Designing an antibody against a group-specific protein from Bacilli

An arginine on an exposed loop is the landmark of this site on the target, a group-specific protein from Bacilli. Lysines flank it, and a patch of nonpolar side chains lies nearby. The binder is an antibody Fv, numbered sequentially along each chain. All structures and binding changes here are computed, and none has been checked by measurement.

Target sequence: MESQIIEQIKLKIKAFDDNKIFYDLDNLVTITSFSKGHIMNAFFNDSRFRKIRRKIGRKWIFPVQETNTFLKQWILEQPNE

Starting antibody: VH: EVQLVQSGAEVKKPGSSVKVSCKASGYTFNIYAMNWVRQAPGQGLEWMGEIDLFDDDTFYAQKFQGRVTITADKSTSTAYMELSSLRSEDTAVYYCARTLEPGSDSFFLAYWGQGTTVTVSS VL: DIQMTQSPSSLSASVGDRVTITCRISENAGNNLAWYQQKPGKAPKLLIYAADNLEDGVPSRFSGSGSGTDFTLTISSLQPEDFATYYCQHSNEYPTTFGQGTKLEIK

Predicted complex (target, then binder):
């Protein structure tokens, strides 16, 4: 279960981000398969992710490379249940 | 079930201030934005401003800049809108409204309070 | 600020009629437009979001279309409970603004 989720995240990141400099929140929904509410509750306040996330006006944006690195590590830390 | 319950009607004199409350329940308060919209008698809807409860960032319509203050108390899941230097043209129904989705650059307002009538008269 | 113009400002129609209301926006909003219904003494109710997505619990006779600067709300077969005022709202940038409203009355 955890290994398959991690593998799906890696595949979606690779397929999606070849030409992007930044993700928006809808991009995070697509690459993680989590809802916006889940993302905001799960890792948005993680101290590592707070250093990555940026807010321009009302819009949250995320540097692609730093976000991908964070997500790959973060998923390994989640409970295997 | 998402609910927004606003404070009761107010009658105010010109030059005073009003503070309307909006108590939220049925959802995670701190990840959505709360908007304030007013409607003068017989008139359309007028957006006043927004607080993003995630980071407490506020945005105000230029018309109200300097007179409106939007705040929240996260421990009670309550948002507030205070309008100062009241004039007769501020007589309106004031609504709080929550966005459809968290963390969005869209202002689609899915859930509305019942409205608070504020009457400004001498 | 983005300016929004609804057409018509009011209209009379009969139960069973097909009704269309348009919203024109001074700048390209993509699909960042919503439609609301408001009955007297009640808060507005979200009908359509992101131009053409029907909000949960809204009857399927309501539909939205359009993108960019021109948007349409359609009621395919008007029912007695649909007599209300309808507002469009852009959600593209600060400040969000509403159209002036369209009052739909029974003929």
């Amino acid at each position: 279960m955890e290994s398959q989720i991690i593998e799906q995240i890696k595949l979606k990141i690779k397929a999606f981000d070849d030409n992007k400099i930044f993700y928006d929140l809808d991009n995070l929904v697509t690459i993680t398969s989590f809802s916006k509410g889940h993302i905001m509750n799960a890792f948005f306040n993680d101290s590592r992710f707070r250093k990555i996330r940026r807010k321009i006006g009302r819009k949250w944006i995320f540097p692609v490379q730093e976000t991908n690195t964070f997500l790959k590590q973060w998923i390994l830390e989640q409970p295997n249940e | 079930e998402v609910q927004l319950v606003q404070s009761g009607a107010e009658v105010k004199k010109p030059g005073s201030s009003v503070k309307v409350s909006c108590k939220a329940s049925g959802y995670t308060f701190n990840i959505y934005a709360m908007n304030w919209v007013r409607q003068a008698p017989g008139q359309g809807l007028e957006w006043m401003g927004e607080i993003d409860l995630f980071d407490d960032d506020t945005f105000y319509a230029q018309k109200f800049q300097g007179r409106v203050t939007i705040t929240a108390d996260k421990s009670t899941s309550t948002a507030y809108m205070e309008l100062s230097s009241l004039r007769s043209e501020d007589t309106a129904v004031y609504y709080c409204a929550r966005t459809l989705e968290p963390g969005s650059d869209s202002f689609f307002l899915a859930y509305w309070g019942q409205g608070t009538t504020v009457t400004v008269s001498s | 600020d983005i300016q929004m113009t609804q057409s018509p400002s009011s209209l009379s129609a009969s139960v069973g009629d097909r009704v269309t209301i348009t919203c024109r926006i001074s700048e390209n909003a993509g699909n960042n437009l919503a439609w609301y219904q408001q009955k007297p003494g009640k808060a507005p109710k979200l009908l359509i979001y992101a131009a053409d997505n029907l909000e949960d619990g809204v009857p399927s006779r309501f539909s939205g279309s359009g993108s960019g600067t021109d948007f349409t709300l359609t009621i395919s077969s008007l029912q007695p409970e649909d007599f209300a005022t309808y507002y469009c709202q852009h959600s593209n940038e600060y400040p969000t603004t509403f159209g002036q409203g369209t009052k739909l009355e029974i003929k």

At the start, target Arg58 forms a salt bridge with heavy Glu50 and contacts heavy CDR3 and light Tyr94. Heavy-chain acids pair with target Lys36, Lys55 and Lys59, while heavy Phe54 lies against target Met40, Phe44 and Trp60. Each mutant is compared with the parent, the best design so far. Below, residues labelled heavy or light are the antibody's, and other numbered residues are the target's.

1. Does heavy T28I + S104D + F107W affect binding? It doesn't appear to in the prediction, so the parent stays. Heavy Asp104 keeps the serine's backbone hydrogen bond to Arg58 and adds contacts with Lys59 and Trp60. Heavy Ile28 still only grazes Asn41, and heavy Trp107 rests on Arg58 as the phenylalanine did. Heavy Asp57 gains a salt bridge to Lys55, but heavy Asp105 loses its bridge to Lys59, so gains and losses may cancel.

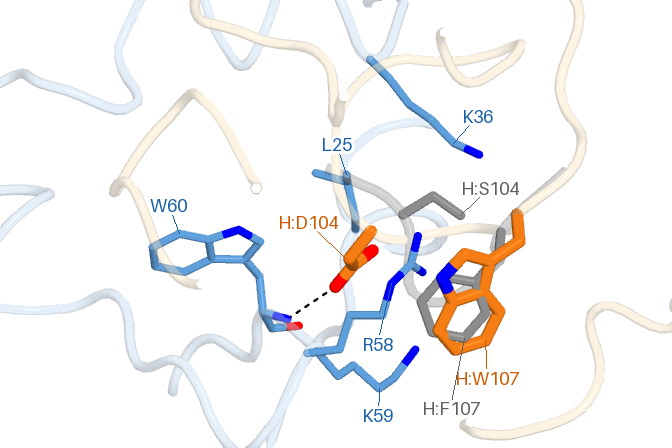
Heavy S104D and F107W near target Arg58, Lys59 and Trp60, with old side chains gray, new ones orange and target residues blue. These views use one predicted model apiece and draw its polar contacts as dashes; the text follows the consensus of the predictions, so the two can differ.

2. What does heavy G103D do to target engagement? It probably weakens it, and the parent stays. The glycine sits at the edge of Leu25, Met40 and Trp60. The mutant cannot be placed reliably, but a carboxylate would plausibly pay a price for shedding water beside these nonpolar residues.

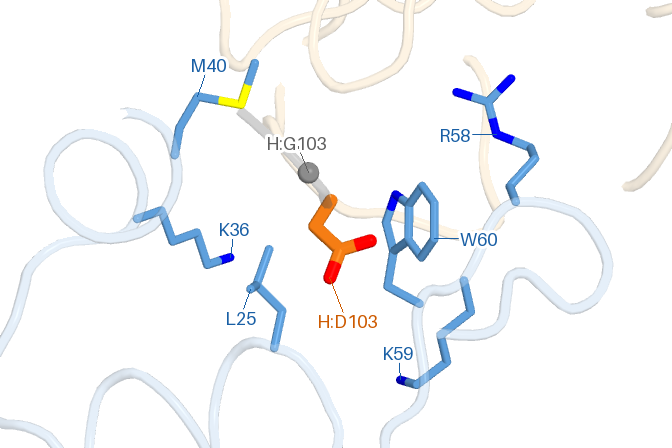
Heavy G103D with target Leu25, Met40 and Trp60.

3. Is heavy A33P + F54I a downgrade? No, it is a predicted upgrade and becomes the parent. Heavy Ile54 keeps the phenylalanine's contacts with Met40, Phe44 and Trp60 while giving up Asn45 and Arg53, and heavy Asp55 settles against Trp60. Heavy Pro33, like the alanine, only brushes Arg58. A compact side chain may fit the patch better, or the proline may steady its loop; the pair leaves this open.

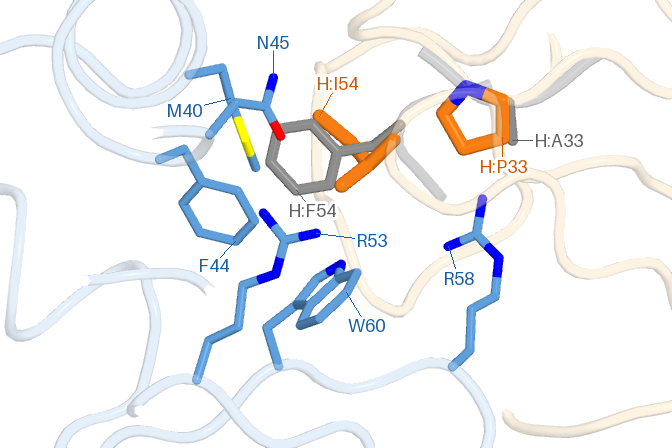
Heavy F54I and A33P with target Met40, Phe44, Arg58 and Trp60, the old binder overlaid on the new pose.

4. Does heavy I31K + G103E + S106Y change binding? It seems to: predicted binding falls sharply, and the parent stays. In the parent, heavy Ile31 rests on Met40, heavy Gly103 borders Leu25 and Met40, and heavy Ser106 makes a backbone hydrogen bond to Arg58. No dependable pose emerges for the mutant. Charges beside Met40 are a likely burden, though the tyrosine could also contribute.

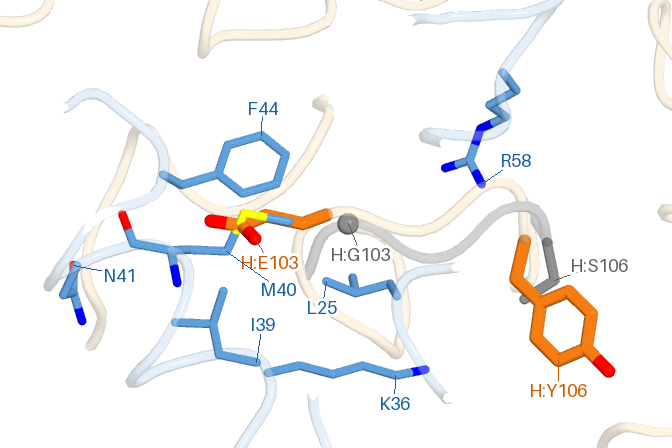
Heavy S106Y and G103E with target Leu25, Met40 and Arg58, the mutant overlaid on the parent's pose.

5. How should heavy I54Y + G103F + S106Y affect engagement? Engagement is probably far weaker, so the parent stays. Heavy positions 54 and 103 both face Met40, and large rings at both may crowd the patch. Without a trustworthy pose this is a guess, and S106Y, shared with the previous mutant, is also a suspect.

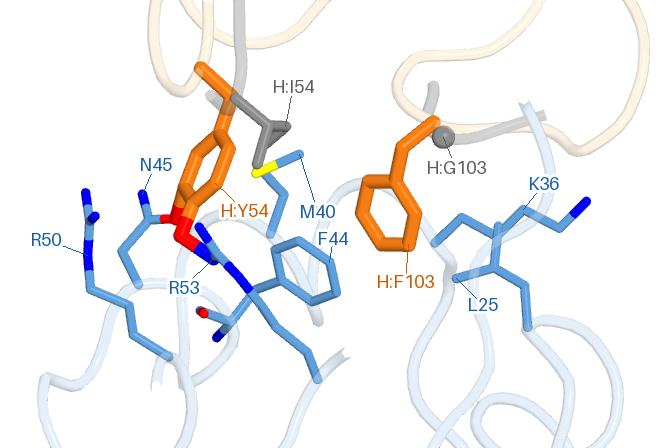
Heavy I54Y and G103F with target Leu25, Met40 and Phe44.

6. Should light N92M count as a step down? No, it is essentially a lateral move in the prediction, and the parent stays. Neither the asparagine nor the methionine makes lasting contact with the target, so the added nonpolar surface apparently has nothing to cover.

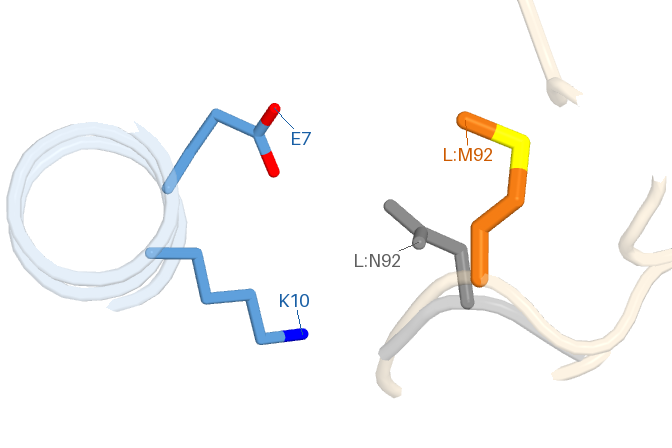
Light N92M with target Glu7 and Lys10.

7. Does heavy P102E affect binding? It seems to: modelled binding weakens, and the parent stays. The proline lies against Lys36, and the glutamate keeps that contact and adds a salt bridge, so the contacts do not explain the loss. Proline restricts the backbone, and its hold on the shape of heavy CDR3 may be worth more than an exposed charge pair.

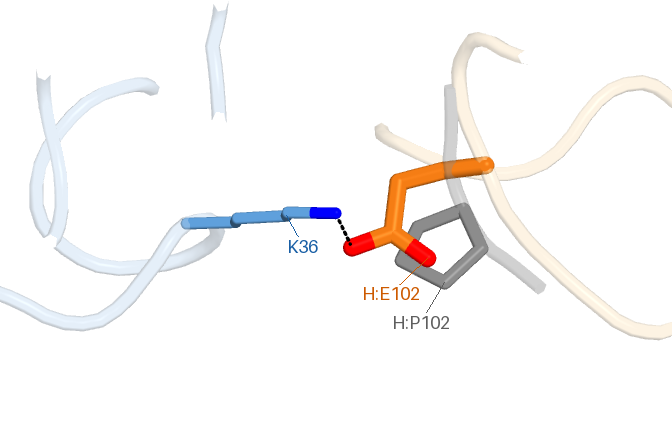
Heavy P102E with target Lys36, the old binder overlaid on the new pose.

8. What is the consequence of heavy P102L? Engagement is probably weaker, and the parent stays. Leucine lies against Lys36 just as proline does. Since a nonpolar replacement loses ground as the charged one did, the proline ring itself seems to matter.

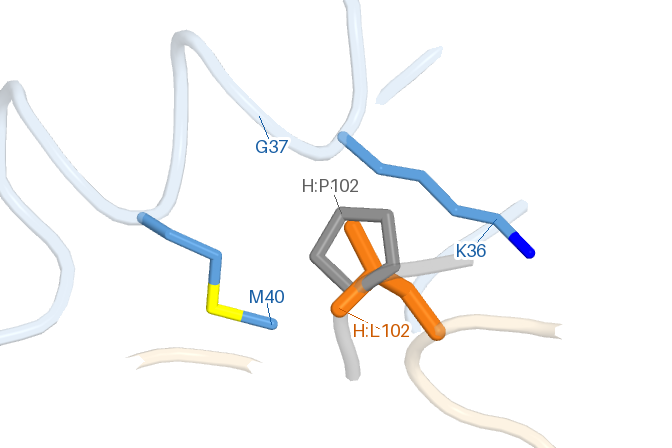
Heavy P102L with target Lys36, Gly37 and Met40.

9. Is heavy I31Y a downgrade? No, it is a computed upgrade and becomes the parent. The isoleucine rests on Met40, whereas the tyrosine covers both Met40 and Asn41 and hydrogen-bonds to the latter. Heavy Glu101 and heavy Pro102 also gain packing on this helix. A broad ring with a polar tip seems to suit a surface where methionine adjoins an amide.

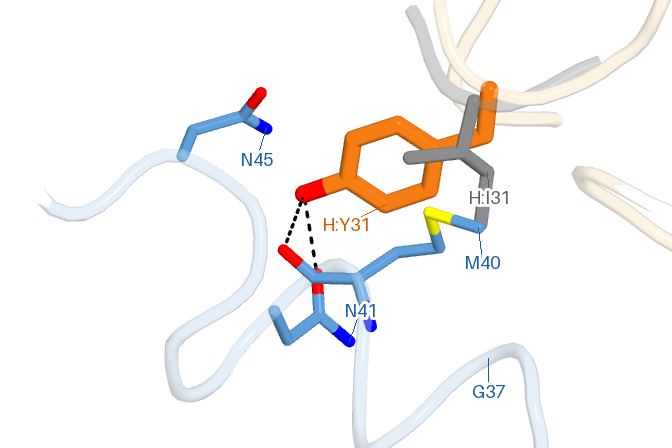
Heavy I31Y with target Met40 and Asn41.

10. Does heavy D52L + D55N + P102G alter binding? It seems to: predicted binding drops steeply, and the parent stays. Both aspartates form salt bridges to Lys55 and touch Trp60, while the proline lies on Lys36 and Met40. The mutant has no reliable pose. Removing the lysine's partners and loosening heavy CDR3 could each be costly.

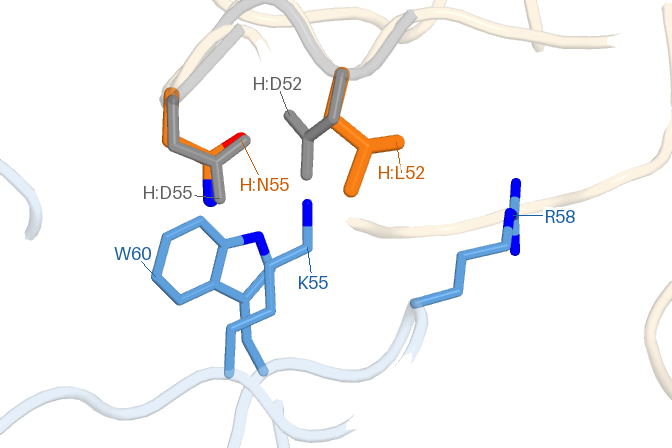
Heavy D52L and D55N with target Lys55, Arg58 and Trp60, the mutant overlaid on the parent's pose.

11. What happens to engagement with heavy D55Y + D57R? It probably becomes far weaker, and the parent stays. Both aspartates pair with Lys55 in the parent. The mutant's placement is uncertain, but it removes those negative charges and brings in a positive one, which probably repels the lysine.

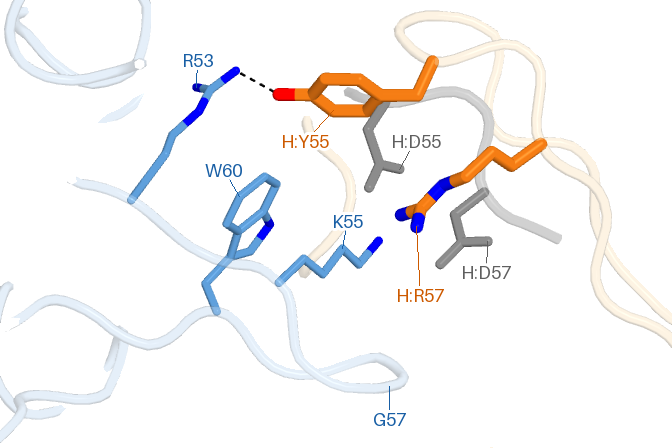
Heavy D55Y and D57R with target Arg53, Lys55 and Trp60.

12. Would heavy S104I be a step down? Yes, the prediction is a downgrade, and the parent stays. The serine now only skims Leu25, Lys36 and Arg58. Isoleucine presses against Lys55 and Arg58, with a backbone hydrogen bond to the latter, but heavy Glu101 loses packing on Lys36 and heavy Asp105 its bridge to Lys59. The branched side chain may shift the loop unfavorably. That bridge also vanished in the first mutant without a net cost, so it is unlikely to be the whole explanation.

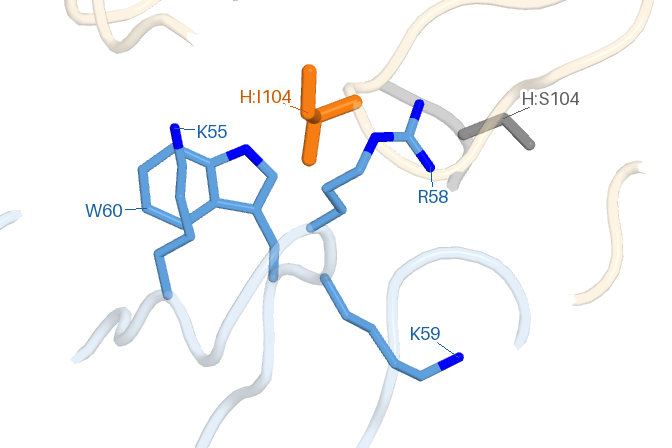
Heavy S104I with target Lys55, Arg58 and Lys59, the old binder overlaid on the new pose.

13. Does light P95A affect binding? It seems to: predicted binding improves, and this mutant becomes the parent. The proline has no lasting target contact, whereas light Ala95 makes a backbone hydrogen bond to Arg58. Light Asn92 and light Glu93 gain backbone bonds to it too, while heavy Ser106 loses its own. Removing the ring probably lets light CDR3 turn its main chain toward the arginine.

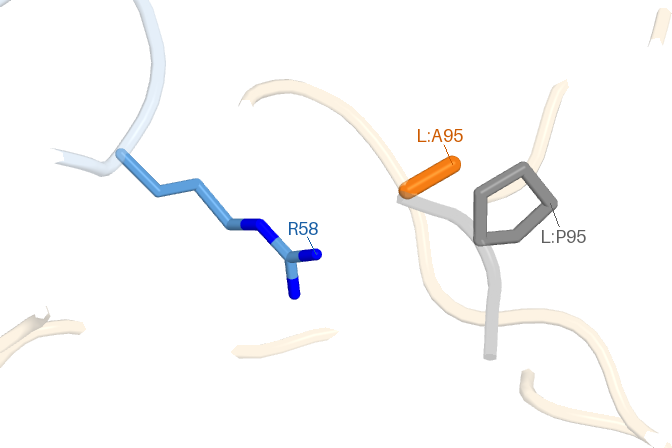
Light P95A with target Arg58.

14. What should we expect from heavy P102S? Engagement is probably weaker, and the parent stays. Serine only grazes Lys36 and Met40, where the proline sits snugly. Charged, nonpolar and small polar replacements have all lost ground here, which fits a role for proline in shaping the loop.

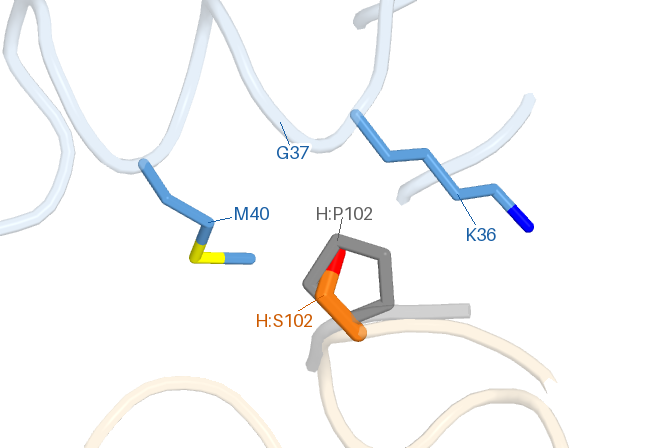
Heavy P102S with target Lys36, Gly37 and Met40.

15. Is heavy Y31F + D57T a downgrade? No, it is computed to be about level, and the parent stays. Heavy Phe31 still covers Met40 and Asn41 but lacks the hydrogen bond. Heavy Thr57 hydrogen-bonds to Lys55, which the aspartate hardly reaches in this parent. The ring may matter more than the hydroxyl, or one hydrogen bond may offset the other.

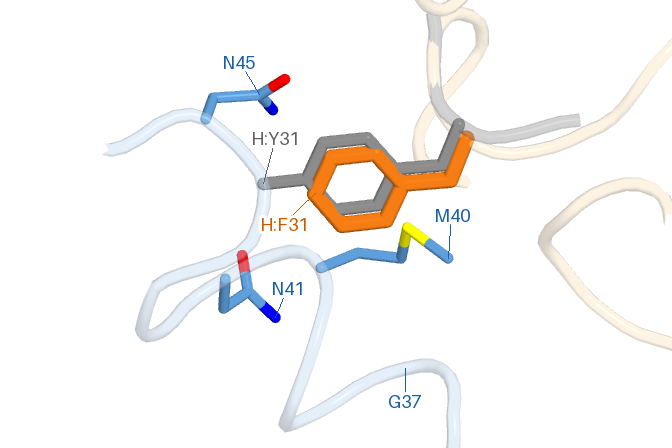
Heavy Y31F with target Met40 and Asn41.

16. How does heavy G103I + S106K + light Y94R affect engagement? It probably strengthens it, and the mutant becomes the parent. Where glycine only bordered the patch, heavy Ile103 nestles among Leu25, Ile39, Met40, Phe44 and Trp60. Heavy Lys106 forms a salt bridge with Asp26, replacing a serine that had no lasting contact. Light Arg94 gives up the tyrosine's contact with Gly57 and only brushes Arg58. Filling the patch and pairing with the acid are both plausible causes, but no mutant separates the replacements.

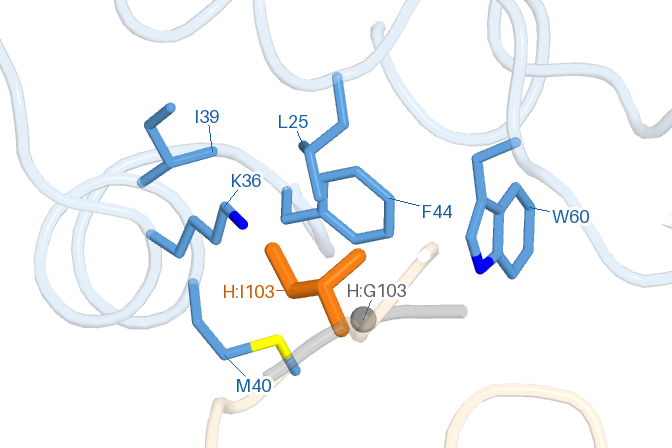
Heavy G103I with target Leu25, Ile39, Met40, Phe44 and Trp60.

This last parent is the best design overall, with a confidently modelled interface and far better predicted binding than the start. It carries heavy I31Y + A33P + F54I + G103I + S106K and light Y94R + P95A.

Final antibody: VH: EVQLVQSGAEVKKPGSSVKVSCKASGYTFNYYPMNWVRQAPGQGLEWMGEIDLIDDDTFYAQKFQGRVTITADKSTSTAYMELSSLRSEDTAVYYCARTLEPISDKFFLAYWGQGTTVTVSS VL: DIQMTQSPSSLSASVGDRVTITCRISENAGNNLAWYQQKPGKAPKLLIYAADNLEDGVPSRFSGSGSGTDFTLTISSLQPEDFATYYCQHSNERATTFGQGTKLEIK

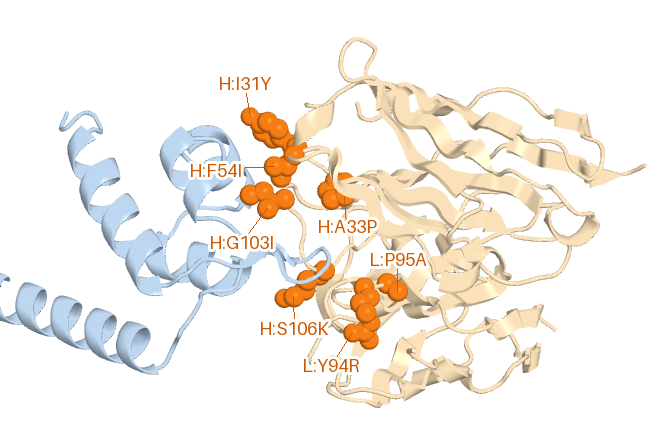
The final complex, with the target pale blue, the binder pale orange and side chains that differ from the start shown as orange spheres.

The predictions favor branched nonpolar side chains at heavy 54 and 103 against the patch around Met40, Phe44 and Trp60, although both arrived alongside other replacements. They favor an aromatic ring at heavy 31 over Met40 and Asn41, and proline at heavy 102 beside Lys36. Around the patch, the favored design matches charges: heavy Asp52 and heavy Asp55 to Lys55, heavy Glu101 to Lys36, heavy Glu50 to Arg58, and heavy Lys106 to Asp26. Alanine at light 95 appears to let the light CDR3 backbone hold Arg58.

The predictions argue against an acid at heavy 103, isoleucine at heavy 104 and replacing heavy Pro102, even to gain a salt bridge. On the evidence of combined mutants only, they also disfavor stripping acids from around Lys55 and placing large rings together at heavy 54, 103 and 106.